Design review of a minibinder against a Bacillales DUF2750 protein

This site on the DUF2750 domain-containing protein from Bacillales posed a mixed chemical problem. Its acidic side chains, which are costly to take out of water, lay among aromatic and aliphatic ones, which tend to favor burial. All structures and binding verdicts here came from computation, with no experiment behind them.

Target sequence: MKIQKKLPKYKLQPLRIPSGWETSYNSLTELDPELLNKDDYDKWLNFTEDLLQIKNSKKNILLDVGWYPEADPEGVYGLDVVEDFNWENPVTSFETKQKGELIEKIELLMWQLS

Starting binder, a helical design of 87 residues: QKKLYKASKKLLEVIRNAPPENLEARLLWAKQALDFYQARKEDPNIKGPAPFEGALLKLQRQGMSIDEIIENTEKVISALEKRLARQ

Structure prediction before any mutation:
């Protein structure tokens, strides 16, 4: 029997998701990059390029959130708005190091694009 | 494009949807991304899977060269291998 190596689990960041939107992937945890010690490498491994994807299927809109560069304390959250599966040309791109600013932007965009 | 046909689209989808605490899946994902970045460095016309293309664009917008992107990916791989090697 193999012993599986895992990072500690953290609670997901609460989001207010309005009607018409559905998460298709969510690993955006409660960890706040401004509160983490830069030397806490185990926690920084939770900051991946694939943190959150929320979609509105009727409008073919996807919000895609990640941390760039992956696991790098000097990185930033990146938020892309993707229309009609056009991943190469997002309609809007937004970057921030601040979790509060990211959450506000995610929720605002879902209301504005509804 | 022909060089990226070796990567199974099905395998990439399974790996992408694994939880972030699954270090083995994350390691496989990072190695596939590294293979793509190295291929793109050697041949700028090579196209890759959408998530790798998207990540490449975001990192280049931050001003990273392809060499810096490869180096960051190698650091992630090394960190994951070190964690997996702990008994």
């Amino acid at each position: 029997m193999k012993i599986q190596k895992k990072l500690p689990k953290y609670k997901l960041q609460p989001l207010r998701i309005p009607s018409g939107w559905e998460t298709s992937y969510n690993s955006l945890t409660e960890l706040d990059p401004e509160l983490l010690n830069k030397d806490d490498y185990d926690k920084w491994l939770n900051f991946t390029e694939d943190l959150l994807q929320i979609k509105n299927s009727k409008k073919n809109i996807l919000l895609d959130v990640g941390w760039y560069p992956e696991a790098d304390p000097e990185g930033v959250y990146g938020l892309d708005v993707v229309e009609d599966f056009n991943w190469e040309n997002p309609v809007t791109s937004f970057e921030t190091k601040q979790k509060g600013e990211l959450i506000e932007k995610i929720e605002l965009l879902m209301w504005q694009l509804s | 494009q022909k060089k990226l046909y070796k990567a199974s689209k099905k395998l990439l989808e399974v790996i992408r949807n694994a939880p972030p605490e699954n270090l083995e899946a994350r390691l496989l994902w990072a190695k596939q991304a590294l293979d793509f970045y190295q291929a793109r460095k050697e041949d700028p016309n090579i196209k890759g899977p959408a998530p790798f293309e998207g990540a490449l664009l975001k990192l280049q917008r931050q001003g990273m060269s392809i060499d810096e992107i490869i180096e960051n990916t190698e650091k992630v791989i090394s960190a994951l291998e070190k964690r997996l090697a702990r008994q």

Each mutant was built on and compared with the reference, meaning the best design up to that point. Replacements, always in the binder, were carried forward only when a mutant became the new reference.

N17L, in helix 1, was assessed, and the predicted verdict was neutral. The asparagine had only grazed target Y25, and the leucine found no lasting partner. A salt bridge appeared between binder E24 and target K5 without evident benefit, and the starting design remained the reference.

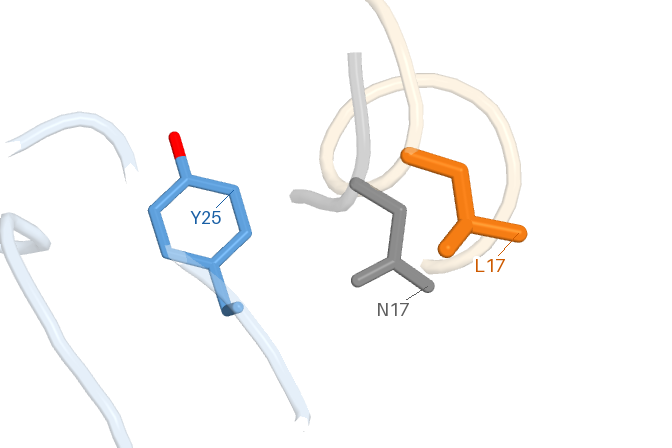
N17L beside target Y25, with the old side chain in gray, the new one in orange and the target in blue. Throughout, dashed lines are the polar contacts of just the one model drawn; the text counts only contacts that most of the models share.

Once R26F was introduced, the predicted interaction weakened sharply. From helix 2, the arginine had hydrogen-bonded to the backbone of target L45 and formed a salt bridge with target E70. A phenyl ring can do neither, which probably explains why the mutant could not be placed reliably on the target.

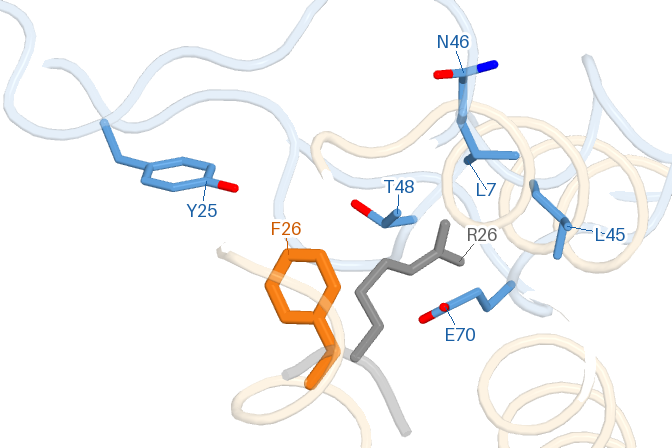
R26F laid onto the reference pose, near target L45, T48 and E70.

The replacement modeled next was A30K, and it appeared to enhance binding. The alanine, one turn along helix 2 from R26, had made no stable contact. The lysine formed salt bridges with target E49 and E70 and lay against the latter, so its length and charge seemed well matched to this acidic pair. The mutant became the reference.

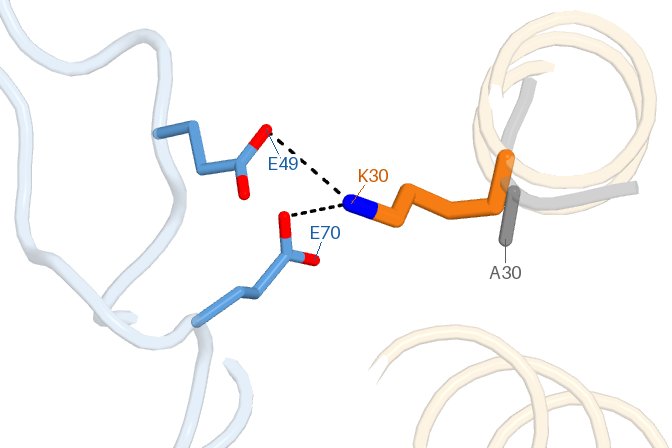
A30K with target E49 and E70.

What Q62M did, in essence, was leave predicted binding as it was. The helix 3 glutamine had rested on target Y68 and hydrogen-bonded to its backbone. Methionine gave up that bond but covered target V76 as well as Y68, while binder N72 engaged target P69 and the E70 backbone. These changes may have offset one another.

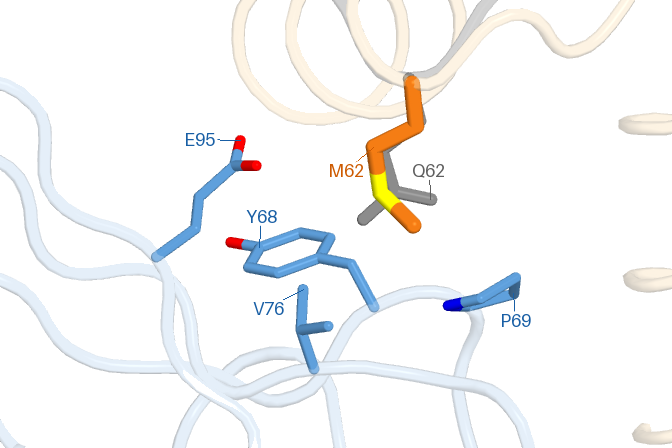
Q62M among target Y68, P69, V76 and E95.

E24T and K30V were assessed together, and the verdict was a predicted loss. Both lay in helix 2, where position 24 had no regular partner before or after. Valine at 30 merely brushed target E70, and the bridges to target E49 and E70 were gone. That was the likelier cause, given the earlier gain from lysine alone.

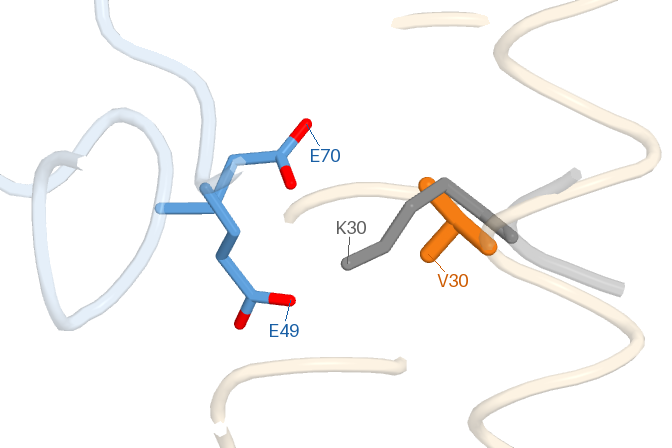
K30V with target E49 and E70.

Once A50Q and K58W were introduced in helix 3, the computed interaction persisted about unaltered. Glutamine lay against target W87, as alanine had. The lysine had formed salt bridges with target D64 and D80 and a hydrogen bond with Y68, whereas tryptophan spread across target Y68, G78, D80 and E95. Nearby, binder L59 and M64 came off target P69. Packing gained may have balanced the contacts lost, and the reference stood.

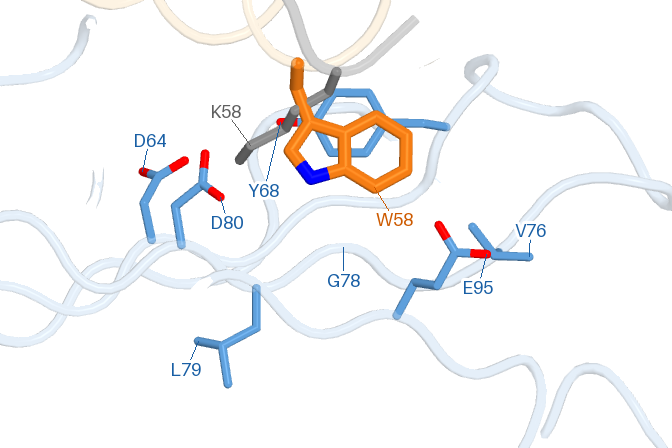
K58W among target D64, Y68, G78, D80 and E95.

Modeled in this case were L80F and R86V, which appeared to impair binding. In helix 4, phenylalanine met target L45 just as leucine had, while valine in the terminal loop gave up the arginine's salt bridge to target D42. Either the missing charge or the bulkier ring could have been responsible.

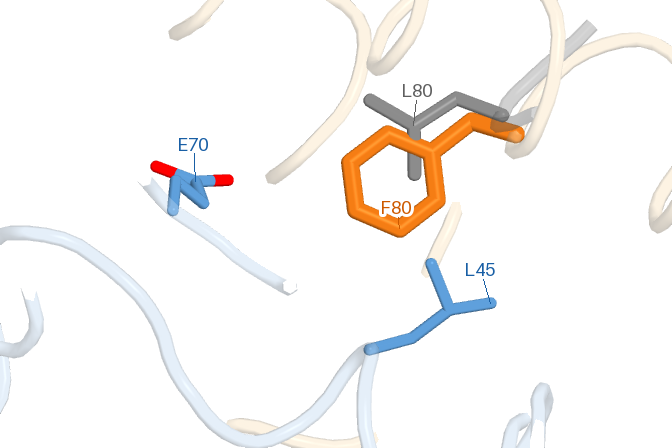
L80F with target L45 and E70.

What L59H and R86N did was leave expected binding much the same. Histidine in helix 3 preserved the leucine's packing against target Y68 and P69 and added a hydrogen bond to target E49. Asparagine exchanged the bridge to target D42 for contact with target I3. That bridge thus seemed dispensable, at least when other contacts arrived with its loss.

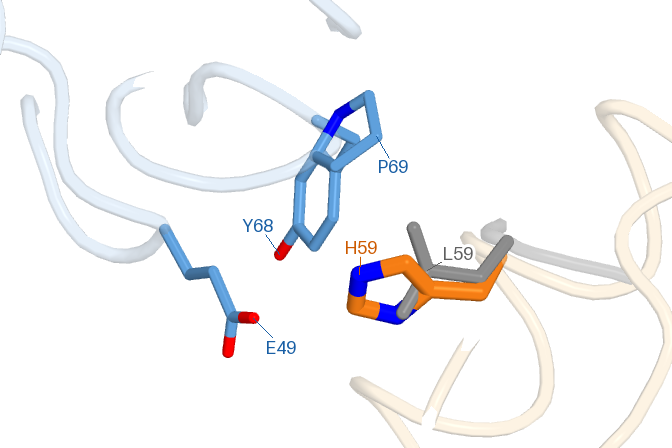
L59H with target E49, Y68 and P69.

L59I and N72M were assessed, and the verdict was a large predicted loss. Isoleucine still met target Y68 and P69, and methionine in helix 4 settled against P69, which the asparagine had hardly reached. However, binder K58 lost its bonds to target D64 and Y68, and binder L23 left target L7. Branching at 59 or bulk at 72 may have disturbed the fit, but the two could not be separated.

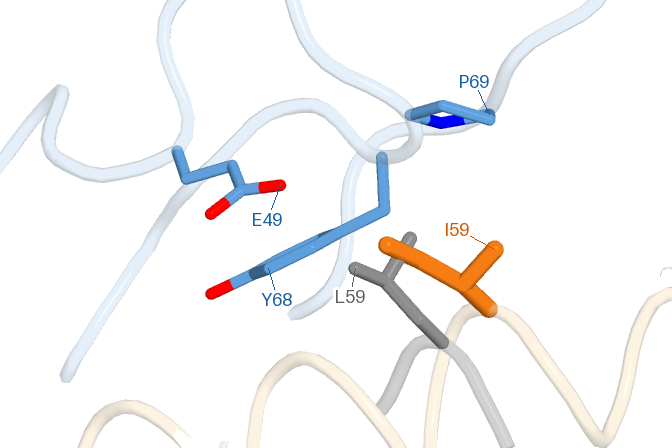
L59I with target E49, Y68 and P69.

Once G54T and K58W were introduced in helix 3, the predicted interaction strengthened. In place of the lysine's salt bridges, tryptophan covered target strand residues Y68, G78, L79, D80, S93 and E95 and hydrogen-bonded to D80. Threonine lightly touched target D64, Y68, D80 and W87, where glycine had offered nothing. Because K58W had been neutral alongside A50Q, the threonine may have helped seat the ring, although neither replacement was tested alone. Both entered the reference.

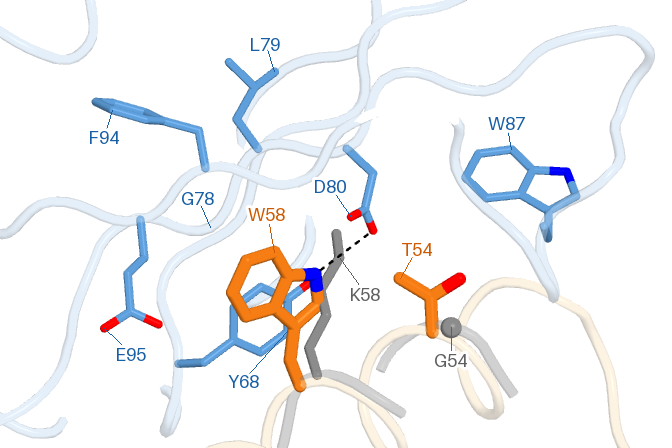
G54T and K58W among target Y68, G78, D80, W87 and E95.

The replacement modeled here was K2N, and it appeared to leave binding unaffected. A salt bridge from the lysine to target E88 disappeared, and asparagine put nothing in its place. An ion pair from a loop at the chain's end was probably too mobile to contribute much.

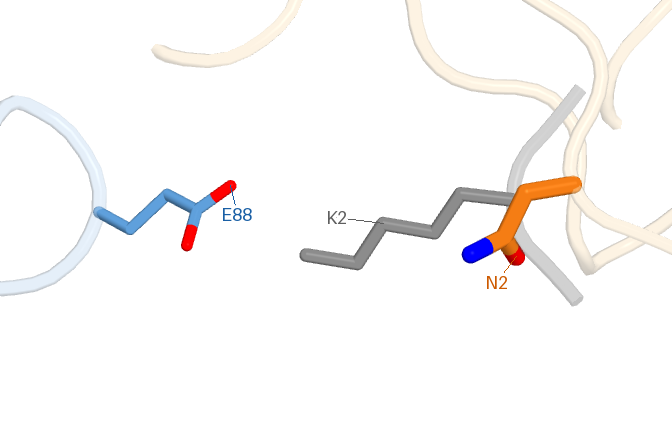
K2N with target E88.

What R26L did was reduce predicted binding. Leucine only skimmed target L45, with neither the backbone hydrogen bond nor the bridge to target E70, and the binder adopted a different pose. As with phenylalanine, a nonpolar side chain seemed unable to locate helix 2 as the arginine had.

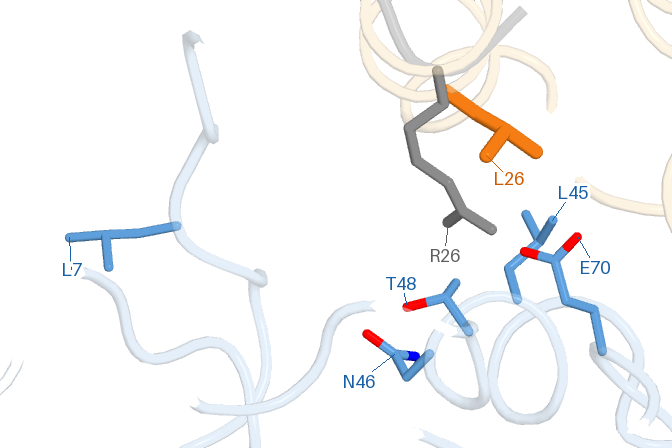
R26L near target L7, L45, T48 and E70.

L23S and W58Y were assessed, and the computed verdict was a heavy loss. The helix 2 leucine had lain against target K5 and L7, and the tryptophan across the strands around target D80. No dependable bound arrangement emerged for the mutant. Shrinking two separate packing surfaces at once may have been too much, though the share of each was unknown.

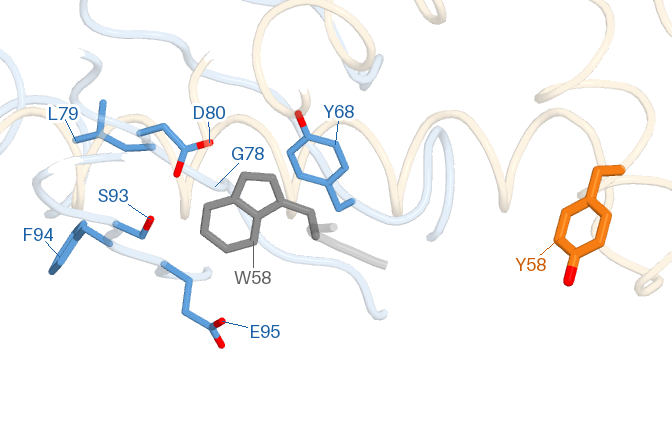
W58Y laid onto the reference pose, among target Y68, G78, D80 and E95.

Once A33E and A50Q were introduced, the modeled interaction grew stronger. Glutamine retained the alanine's contact with target W87. Glutamate, at a previously unengaged helix 2 position, sat close to target E49 and E70, where like charges should repel. Binder A55 gained packing with target E49, and binder R83 with target D42, but the replaced residues' own contacts did not explain the gain. This mutant became the reference.

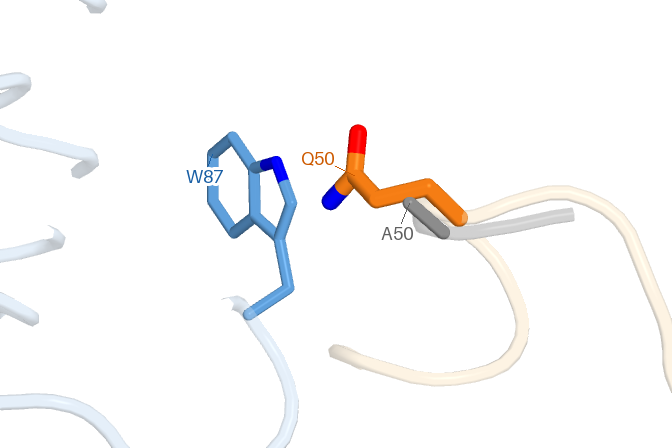
A50Q with target W87.

Modeled together were R26M and Q50M, which appeared to impair binding severely. Methionine at 26 touched target L45 but lacked the arginine's polar bonds. Methionine at 50 kept target W87, added target L62 and made a backbone hydrogen bond to target Q53. The binder shifted, its R16, P20 and E21 losing contacts with target Y25, S27 and L7, respectively. The earlier single replacements pointed to position 26 as the likelier cause.

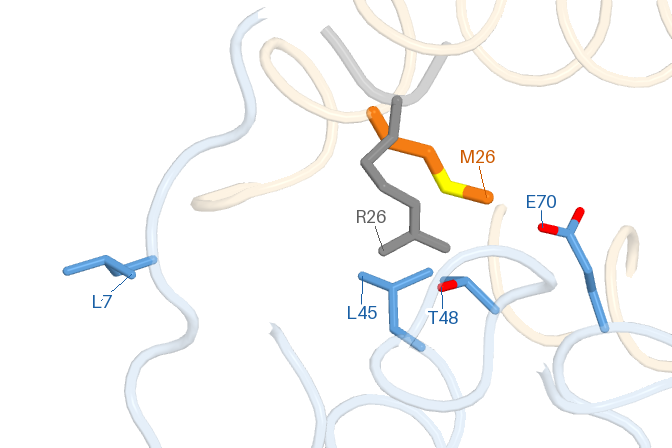
R26M near target L7, L45, T48 and E70.

What E33R did was lower expected binding. Arginine replaced the like-charge approach with salt bridges to target E49 and D50, and binder W29 gained a hydrogen bond to D50. These contacts looked favorable and did not account for the result. The reference kept its glutamate.

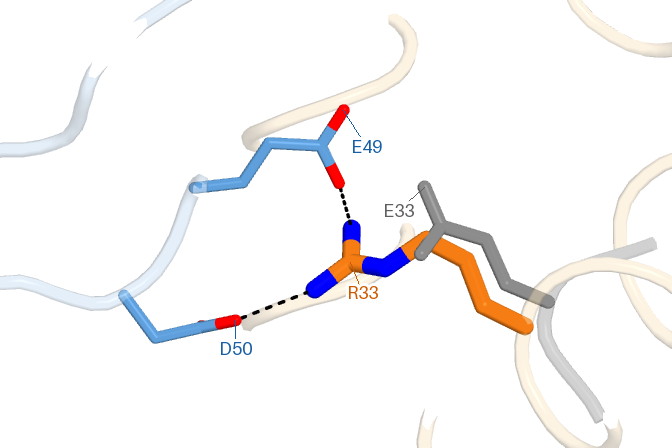
E33R with target E49 and D50.

V76H, in helix 4, was assessed, and the computed verdict was neutral. Valine had rested against target E70, whereas histidine made only glancing contact with target E70 and A71. Binder A55 and R61 gained contacts with target Y68 and S93, perhaps compensating for others lost at target L7 and S27.

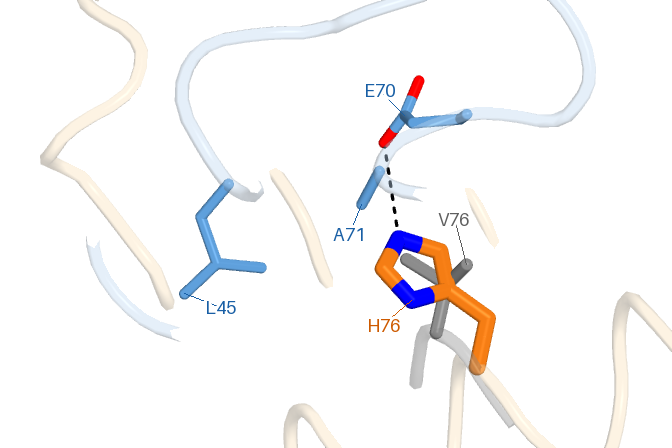
V76H with target L45, E70 and A71.

Once W58R and R83A were introduced, the predicted interaction weakened greatly. Arginine at 58 bonded to target D64, Y68 and the E49 backbone but surrendered most of the tryptophan's broad coverage. Alanine in helix 4 lost the salt bridge to target D42 and the hydrogen bonds to the backbone of target Q4 and K6. The binder sat differently, plausibly because two supports had changed together.

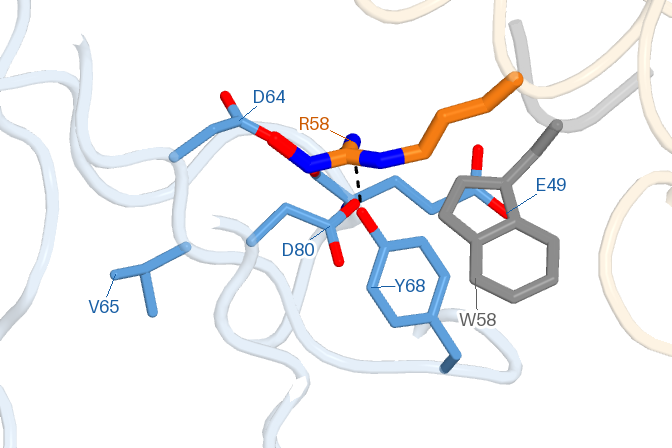
W58R with the old binder laid onto the new pose, near target E49, D64, Y68 and D80.

The best design overall carried A30K, A33E, A50Q, G54T and K58W. It was predicted to bind far better than the start, with a confidently modeled interface.

Final sequence: QKKLYKASKKLLEVIRNAPPENLEARLLWKKQELDFYQARKEDPNIKGPQPFETALLWLQRQGMSIDEIIENTEKVISALEKRLARQ

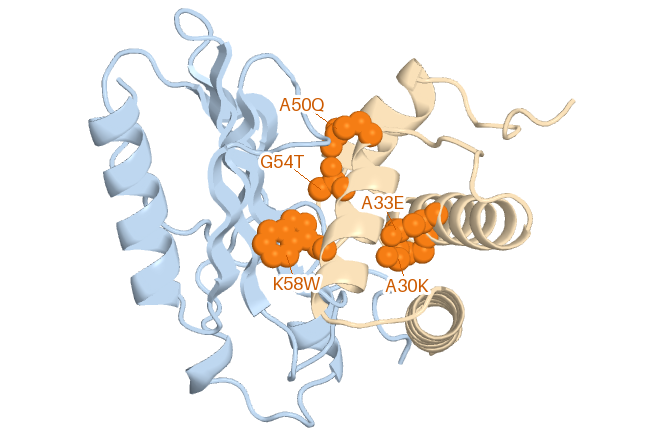
The whole final complex, with the target in pale blue, the binder in pale orange and side chains that differ from the start as orange spheres.

The predictions favored long basic side chains at particular points on helix 2: arginine at 26 for the target's L45 backbone and E70, and lysine at 30 for target E49 and E70. On helix 3 they favored tryptophan at 58, accompanied by threonine at 54, over the strands around target Y68 and D80. Binder L23 against target L7 and R83 against target D42 looked worth preserving, although each was replaced only in a double mutant. Glutamate at 33 and glutamine at 50 helped as a pair, while positions 2, 17, 62 and 76 tolerated the replacements tried.

The predictions disfavored nonpolar residues at 26, and also the pairs containing valine at 30, tyrosine or arginine at 58, L59I with N72M, or L80F with R86V. Arginine at 33 fared worse despite its new salt bridges, so on this acidic surface the models favored positive charge only where it was well placed, supported by broad aromatic packing.